Student: The target is the Peptidase A2 domain-containing protein from Rhizopus oryzae.

Target sequence: MRVSAPLKAPVSVNGIVFECTFDSGASVSVMNEELAQRLGLEYNGDQIHLIGFDSMQREPCNIAVNVPFRVAGHLRSEHVCIQRNRRANQKDYCILGMTWFRAYGVTVDLHNNIISFPASVRRDVNGELIVDPNGARVELQGYSTHEDVSSPMI

Starting minibinder: SREAEWRRIFDRIWARLRRMTPEERARFLRRLGFQVPEEFFATKRKARALLRGLFGDDPEVLAGVERQ

Predicted structure:
Amino acid sequence: MRVSAPLKAPVSVNGIVFECTFDSGASVSVMNEELAQRLGLEYNGDQIHLIGFDSMQREPCNIAVNVPFRVAGHLRSEHVCIQRNRRANQKDYCILGMTWFRAYGVTVDLHNNIISFPASVRRDVNGELIVDPNGARVELQGYSTHEDVSSPMI
Amino acid sequence: SREAEWRRIFDRIWARLRRMTPEERARFLRRLGFQVPEEFFATKRKARALLRGLFGDDPEVLAGVERQ
């Protein structure tokens, strides 16, 4: 039996490259604290509370404002909620969530693992993205393999 | 096509990267302004995704990477 991993691709922030999950099912974008510290991110003092998977724990998360993600060579900044590492050896993670997808008109082709977004960013007076259906798009080839799931034995 | 050209350039870069040591790959990417974990070079698929993620889909940009 095979477990499908989420869609992933490399991104960079401040020249530091890491693997990012692209997940429109995540209500916000998140990153673990150790990665945020390695990236040199600053927090704006605001916090939000994320409800964990077990829904019995609510932890405050600091917000790193306007993190300068570079995706396929294009700057597509995002506010990121920073979650504390729960274990000393926790693997780094970063999820670009629905807020990022909506902000940049992102679509995915899950069959081919392609992440796509308009090449230019134009917004109306309300800050809403204006998408030209005939405009140029950036395509990024990602991956989603079961080998990225650390315990596929079950 | 533009995609075919990109892939041909990528194939040449990948052949070069495969012959490098981890330290040499790190130096190569560092000259381009990036700190890249070695795990991105473990498979051709990950290396291709890496170069797409860093440099996009323009063959001219990737040709510049090759000349480094």
């Amino acid at each position: 039996m095979r477990v499908s991993a989420p869609l992933k691709a490399p991104v960079s922030v401040n020249g530091i490259v890491f693997e990012c999950t692209f997940d429109s099912g995540a209500s916000v974008s998140v990153m673990n604290e150790e990665l945020a510290q390695r990236l040199g991110l600053e927090y704006n003092g605001d916090q939000i509370h994320l409800i964990g998977f077990d829904s019995m724990q609510r932890e405050p998360c600091n917000i790193a404002v306007n993190v300068p993600f570079r995706v396929a060579g294009h700057l597509r900044s995002e506010h990121v909620c920073i979650q504390r590492n729960r274990r000393a050896n926790q693997k780094d993670y970063c999820i670009l969530g629905m807020t990022w997808f909506r902000a940049y008109g992102v679509t995915v082709d899950l069959h081919n693992n392609i992440i796509s977004f308009p090449a230019s960013v134009r917004r109306d007076v309300n800050g809403e993205l204006i998408v030209d259906p005939n405009g140029a798009r950036v395509e990024l080839q990602g991956y989603s393999t079961h080998e990225d799931v650390s315990s596929p034995m079950i | 096509s533009r995609e075919a050209e990109w892939r041909r350039i990528f194939d040449r870069i990948w052949a070069r990267l495969r012959r490098m040591t981890p330290e040499e790959r790190a130096r190569f990417l560092r000259r381009l302004g990036f700190q890249v974990p070695e795990e991105f070079f473990a498979t051709k698929r990950k290396a291709r995704a890496l170069l797409r993620g860093l440099f996009g889909d323009d063959p001219e940009v990737l040709a510049g990477v090759e000349r480094q």

Tutor: Every structure and every effect on binding here comes from computation, not experiment.

Student: With tyrosine in place of the binder's Phe40 and proline in place of its Asp57, does it hold the target any differently?

Tutor: Yes, it is predicted to hold far less well, so the starting design remains our reference. Phe40 lies against the target's Pro10, Val17, Phe18 and Glu19. Tyrosine keeps Pro10 and Val17 and hydrogen-bonds to the Glu19 backbone, while Pro57, like the aspartate, only grazes the target. Proline may constrain its loop awkwardly, but this step cannot separate the mutations.

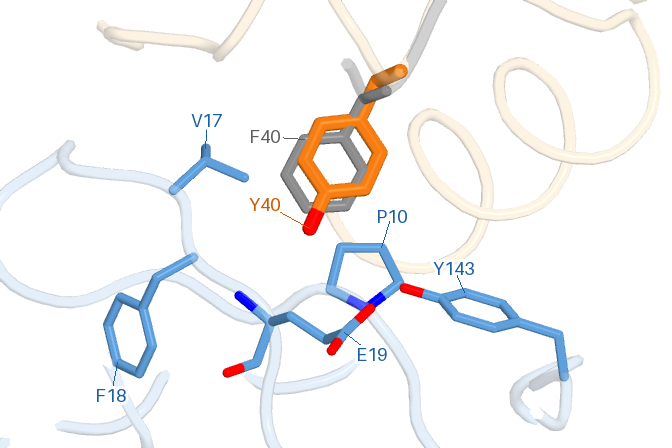
Tyrosine in place of Phe40 near the target's Pro10, Val17, Phe18 and Glu19, with the old side chain gray, the new one orange and target residues blue. Dashes in these pictures mark polar contacts in a single prediction; the description keeps to bonds found in a majority of the models.

Student: In what direction, if any, does aspartate in place of Ala42 move binding?

Tutor: Predicted binding stays about level, and the reference stands. Neither residue makes lasting contact with the target from this spot in the binder's third helix, so the added charge probably has nothing to act on.

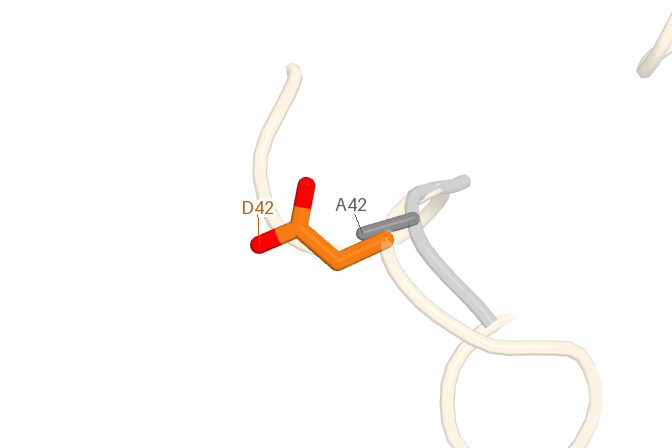
Aspartate in place of Ala42, with no target residue close enough to draw.

Student: Does tyrosine in place of Phe40, alone, make a better binder than the reference?

Tutor: Yes, a better one in the prediction, and it becomes the reference. The ring stays on the target's Pro10 and Val17 but leaves Phe18 and Glu19. The binder's fourth helix gives up some packing against Pro10 and Tyr143, while its Arg45 gains hydrogen bonds to the backbone of the target's Asp148 and Ser151, and its Leu54 gains a backbone bond with Gly73. The benefit may come from this resettling. It also points to Pro57 as the trouble earlier.

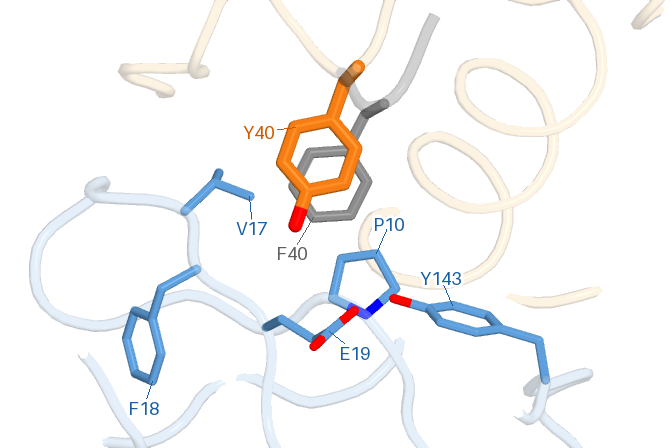
Tyrosine in place of Phe40, with the target's Pro10, Val17, Phe18, Glu19 and Tyr143.

Student: How about leucine in place of Gly56: better, worse or equivalent?

Tutor: Far worse, as modelled. Gly56 sits in a binder loop, brushing the target's Ala72 and Glu139, and with leucine no reliable bound arrangement emerges. The loop may need glycine's small size or its unusual backbone angles.

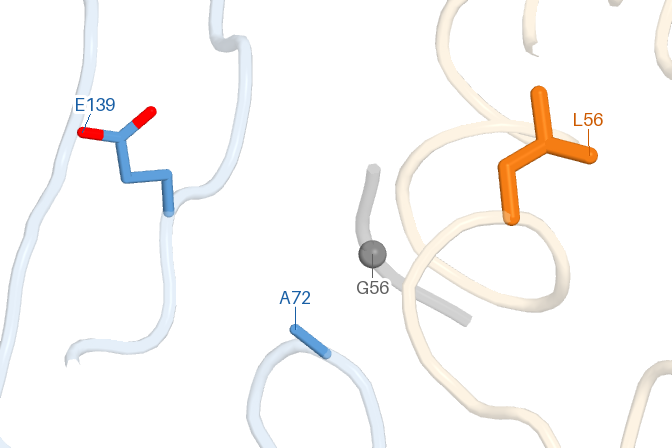
Leucine in place of Gly56, laid onto the earlier design's pose by the target's Ala72 and Glu139.

Student: What does leucine in place of Lys46 do to the strength of the complex?

Tutor: It is predicted to weaken it greatly, leaving the binder's placement uncertain. Lys46, in the fourth helix, has no persistent target contact in the reference, so the contacts don't explain this.

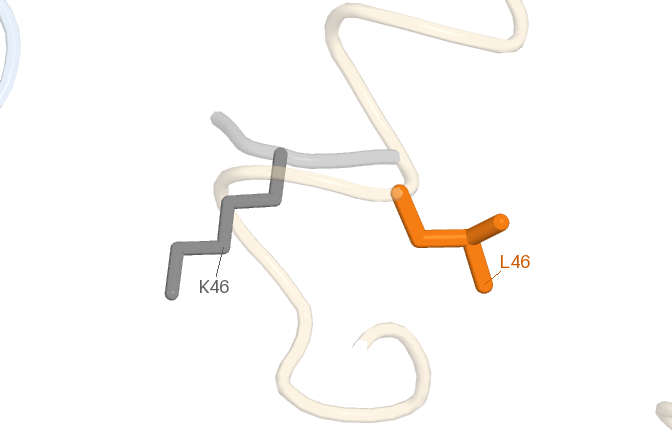
Leucine in place of Lys46, laid onto the earlier design's pose, with no target residue close enough to draw.

Student: Would alanine in place of Gly33, with valine in place of Leu50, improve affinity?

Tutor: No, predicted affinity drops sharply, and no convincing complex forms. The binder's Gly33 skims the target's Gly15, and its Leu50 lightly meets Pro10 and Val17. Alanine could restrict the loop, and valine suits a helix less well than leucine, but either might be responsible.

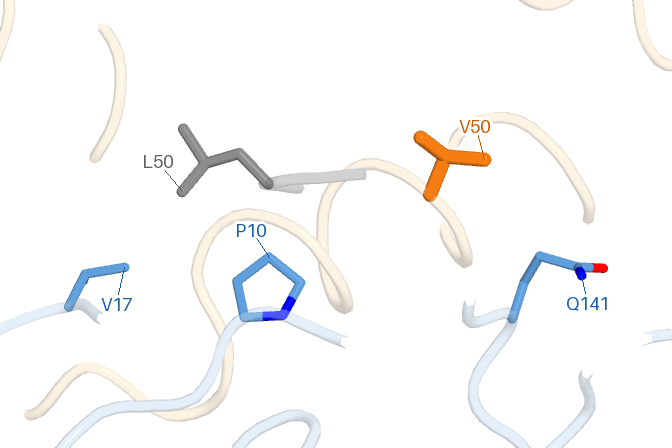
Valine in place of Leu50, laid onto the earlier design's pose near the target's Pro10, Val17 and Gln141.

Student: Does phenylalanine in place of Gly53 change the binder's hold?

Tutor: Yes, the predicted hold is much poorer. Gly53, in the fourth helix, makes a backbone hydrogen bond with the target's Ala72, and the variant finds no dependable docking position. Such a close approach probably leaves no room for a ring.

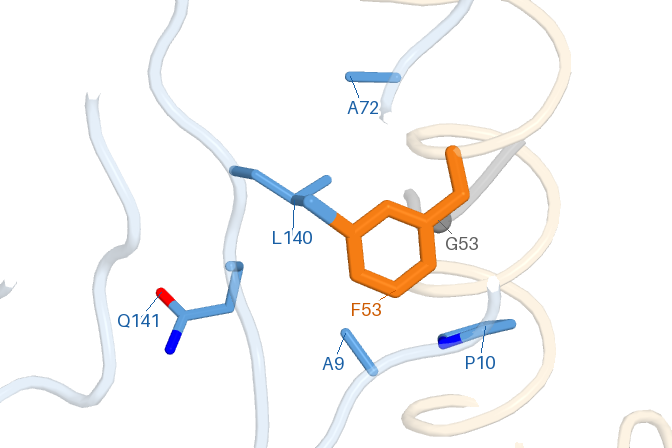
Phenylalanine in place of Gly53, with the target's Ala9, Pro10, Ala72, Leu140 and Gln141.

Student: Which way does valine in place of Tyr40 move binding?

Tutor: Steeply downward in the prediction, with no trustworthy placement. Tyrosine, like phenylalanine before it, covers the target's Pro10 and Val17. Valine is hydrophobic too, but is likely too short to span that patch.

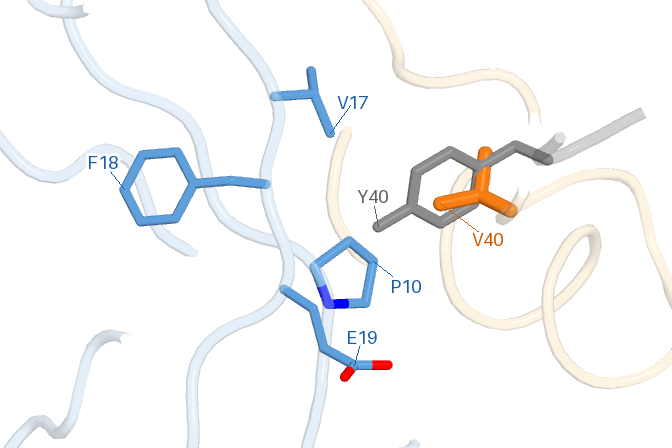
Valine in place of Tyr40, with the target's Pro10, Val17, Phe18 and Glu19.

Student: Is the version with asparagine in place of Gln35 and lysine in place of Arg45 a better binder?

Tutor: No, it is predicted to be poorer. Asn35 keeps the backbone hydrogen bonds to the target's Gly15 and Val17 but loses glutamine's contact with Ile16. Arg45 forms a salt bridge with the target's Asp148 and bonds to the backbone there and at Ser151. Lysine retains the charge but none of these contacts, perhaps because it lacks arginine's broad hydrogen-bonding group. Both losses could matter.

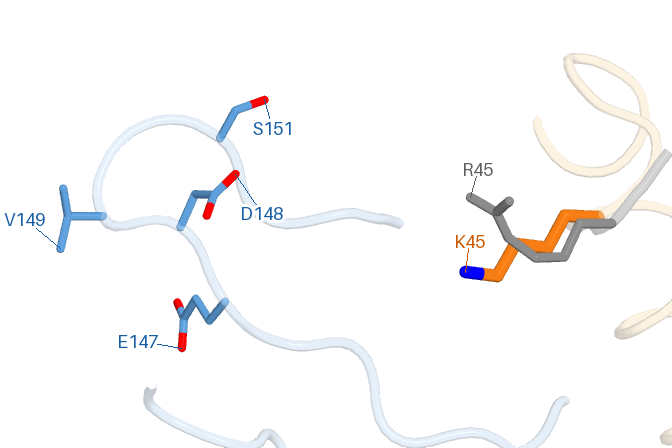
Lysine in place of Arg45, with the target's Glu147, Asp148, Val149 and Ser151.

Student: How do you rate arginine in place of Ala49 together with alanine in place of Gly64?

Tutor: Better, by prediction, and both mutations join Tyr40 in the reference. Arg49 rests against the target's Tyr143 as alanine did, and its long side chain may cover more of the ring. Ala64 makes no regular target contact, though it could steady the fifth helix. The binder's Arg52 gains a hydrogen bond to the target's Gln141, while Arg45 loses its bonds to the target backbone and Phe34 leaves the target's Gly15. Neither mutation can take the credit alone.

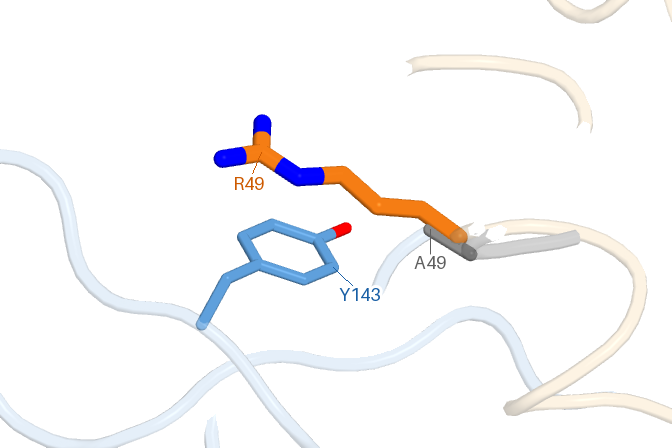
Arginine in place of Ala49, with the target's Tyr143.

Student: What do isoleucine in place of Arg52 and glutamate in place of Asp57 do to the complex?

Tutor: They weaken the modelled complex severely. Isoleucine still touches the target's Gln141, but its side chain cannot make arginine's hydrogen bond. In the current reference, Asp57 nestles against the target's Glu139, Leu140 and Gln141, bonding to the backbone of Glu139 and Gln141, whereas Glu57 only skims those two. Losing this polar anchorage plausibly explains the drop.

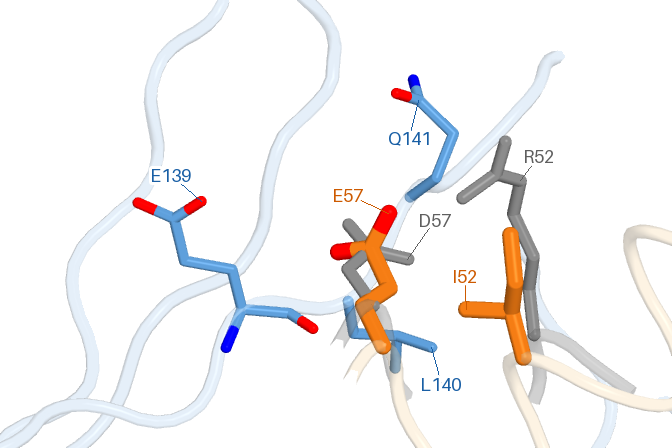
Glutamate in place of Asp57 and isoleucine in place of Arg52, with the target's Glu139, Leu140 and Gln141.

Student: Would asparagine in place of Gln35, by itself, raise affinity?

Tutor: No, computed affinity falls a long way. The binder shifts, and residue 35 loses both the target's Ile16 and the backbone pairing with Gly15 and Val17. That pairing survived asparagine in the earlier combination, so its loss depends on context. Contact with Ile16 goes both times, suggesting that glutamine's extra length matters.

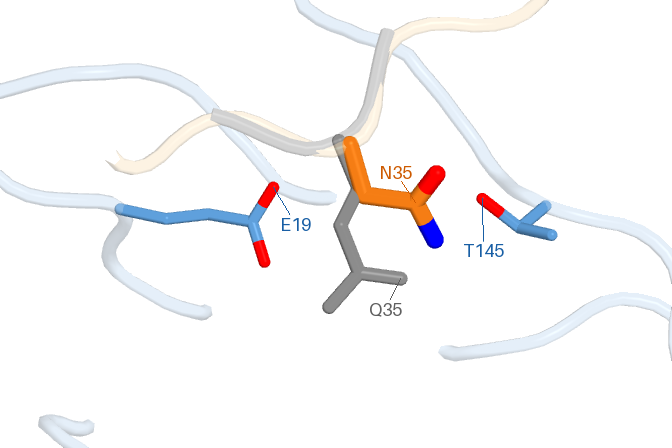
Asparagine in place of Gln35, with the old binder laid onto the new pose and the target's Glu19 and Thr145 drawn.

Student: With tryptophan in place of Phe34, does the binder grip differently?

Tutor: Yes, its predicted grip is far weaker. From its loop, Phe34 leans on the target's Ser12 and Val17. Tryptophan keeps Val17 and hydrogen-bonds to Ser12, but the binder moves. The larger ring may fit only by disturbing the rest of the interface.

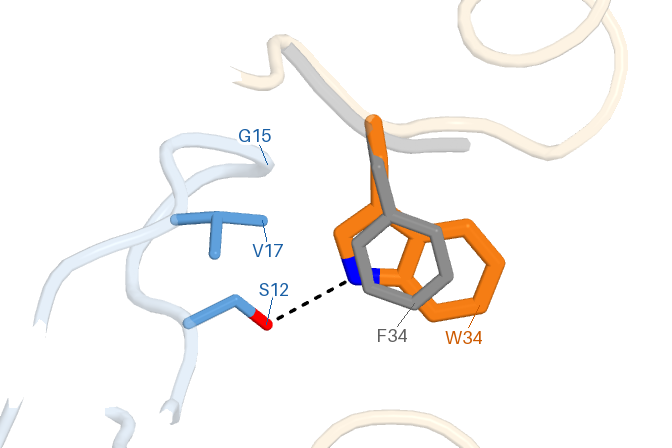
Tryptophan in place of Phe34, with the target's Ser12, Gly15 and Val17.

Student: Where does isoleucine in place of Val36 take binding?

Tutor: A long way down, in the model. Both residues touch the target's Val17, yet the binder's Arg52 loses its hydrogen bond to Gln141, and its Asp57 lets go of Glu139. Perhaps the added bulk nudges the binder enough to loosen these distant contacts.

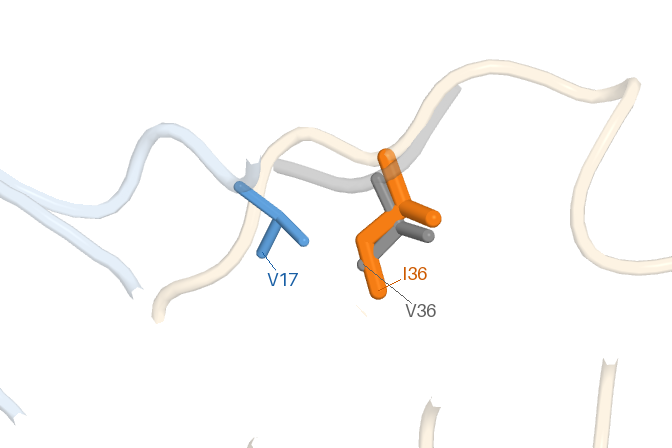
Isoleucine in place of Val36, with the target's Val17.

Student: Does tryptophan in place of Leu50 give a better binder than the reference?

Tutor: No, a much poorer one is predicted, with no well-defined complex. Leucine's light contact with the target's Pro10 and Val17 need not mean spare room. Tryptophan may crowd that patch or the binder's own core.

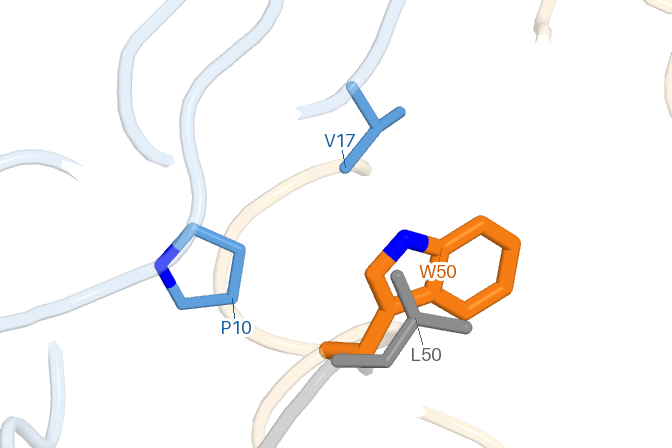
Tryptophan in place of Leu50, with the target's Pro10 and Val17.

Student: Better, worse or equivalent: leucine in place of Phe55 with glutamate in place of Asp57?

Tutor: Far worse, by prediction. Leu55 grazes the target's Ala72 just as phenylalanine does. Glu57 keeps most of aspartate's contacts this time but loses the backbone bond with the target's Glu139. Glutamate lacks that bond in both combinations, so its length may suit this loop poorly, though it is never tested alone.

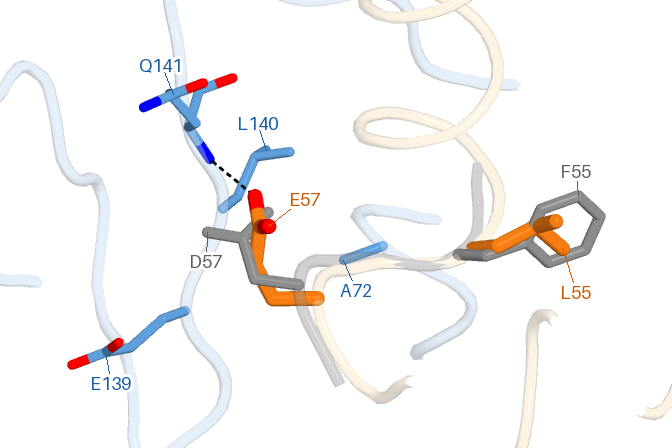
Glutamate in place of Asp57 and leucine in place of Phe55, with the target's Ala72, Glu139, Leu140 and Gln141.

Student: What happens to the complex with phenylalanine in place of Gly56 and isoleucine in place of Asp57?

Tutor: It is expected to be far weaker, and the binder has no credible placement. Gly56 lies just beside the target's Ala72, Glu139 and Leu140, where a ring may be as unwelcome as leucine was. Isoleucine also removes the carboxylate suited to bonding with the target's Gln141 backbone. Either could be the cause.

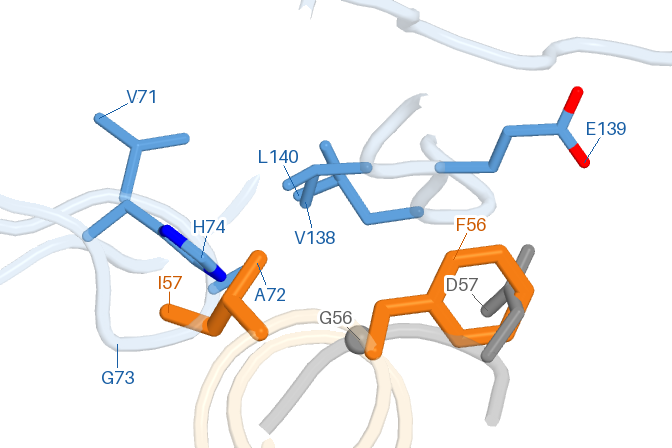
Isoleucine in place of Asp57 and phenylalanine in place of Gly56, laid onto the earlier design's pose near the target's Ala72, Gly73, Glu139 and Leu140.

Student: Which design comes out best overall?

Tutor: The one carrying Tyr40, Arg49 and Ala64. It is predicted to bind far better than the starting design, with a confidently modelled interface.

Final sequence: SREAEWRRIFDRIWARLRRMTPEERARFLRRLGFQVPEEYFATKRKARRLLRGLFGDDPEVLAAVERQ

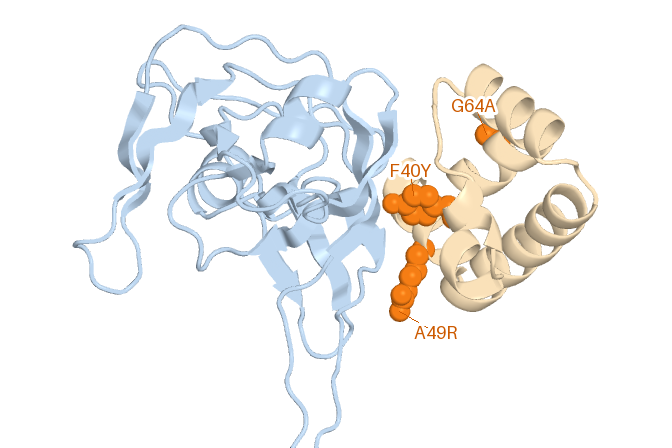
The whole final complex, with the target pale blue, the binder pale orange and side chains that differ from the start as orange spheres.

Student: So what does this target want from a binder?

Tutor: The predictions favor a snug hydrophobic cover over the target's Val17, supplied by the binder's Phe34, Val36, Tyr40 and Leu54. Position 40 does best with an aromatic ring that also reaches Pro10, preferably tyrosine. Gln35 pairs its backbone with the target's Gly15 and Val17 and is long enough to touch Ile16.

The binder's Gly53 and Leu54 make backbone bonds with the target's Ala72 and Gly73, and glycine is favored at both 53 and 56. Arg52 and the short, polar Asp57 anchor the target's strand from Glu139 to Gln141. Arg49 lies against the target's Tyr143, though its benefit is seen only together with Ala64.

The predictions argue against extra bulk at binder positions 34, 36, 50, 53 and 56, shorter side chains at 35 and 40, and leucine at 46. Every variant that replaces Asp57 also fares badly, always alongside another mutation. Even conservative swaps can upset this fit, and a new hydrogen bond is no guarantee of better predicted binding.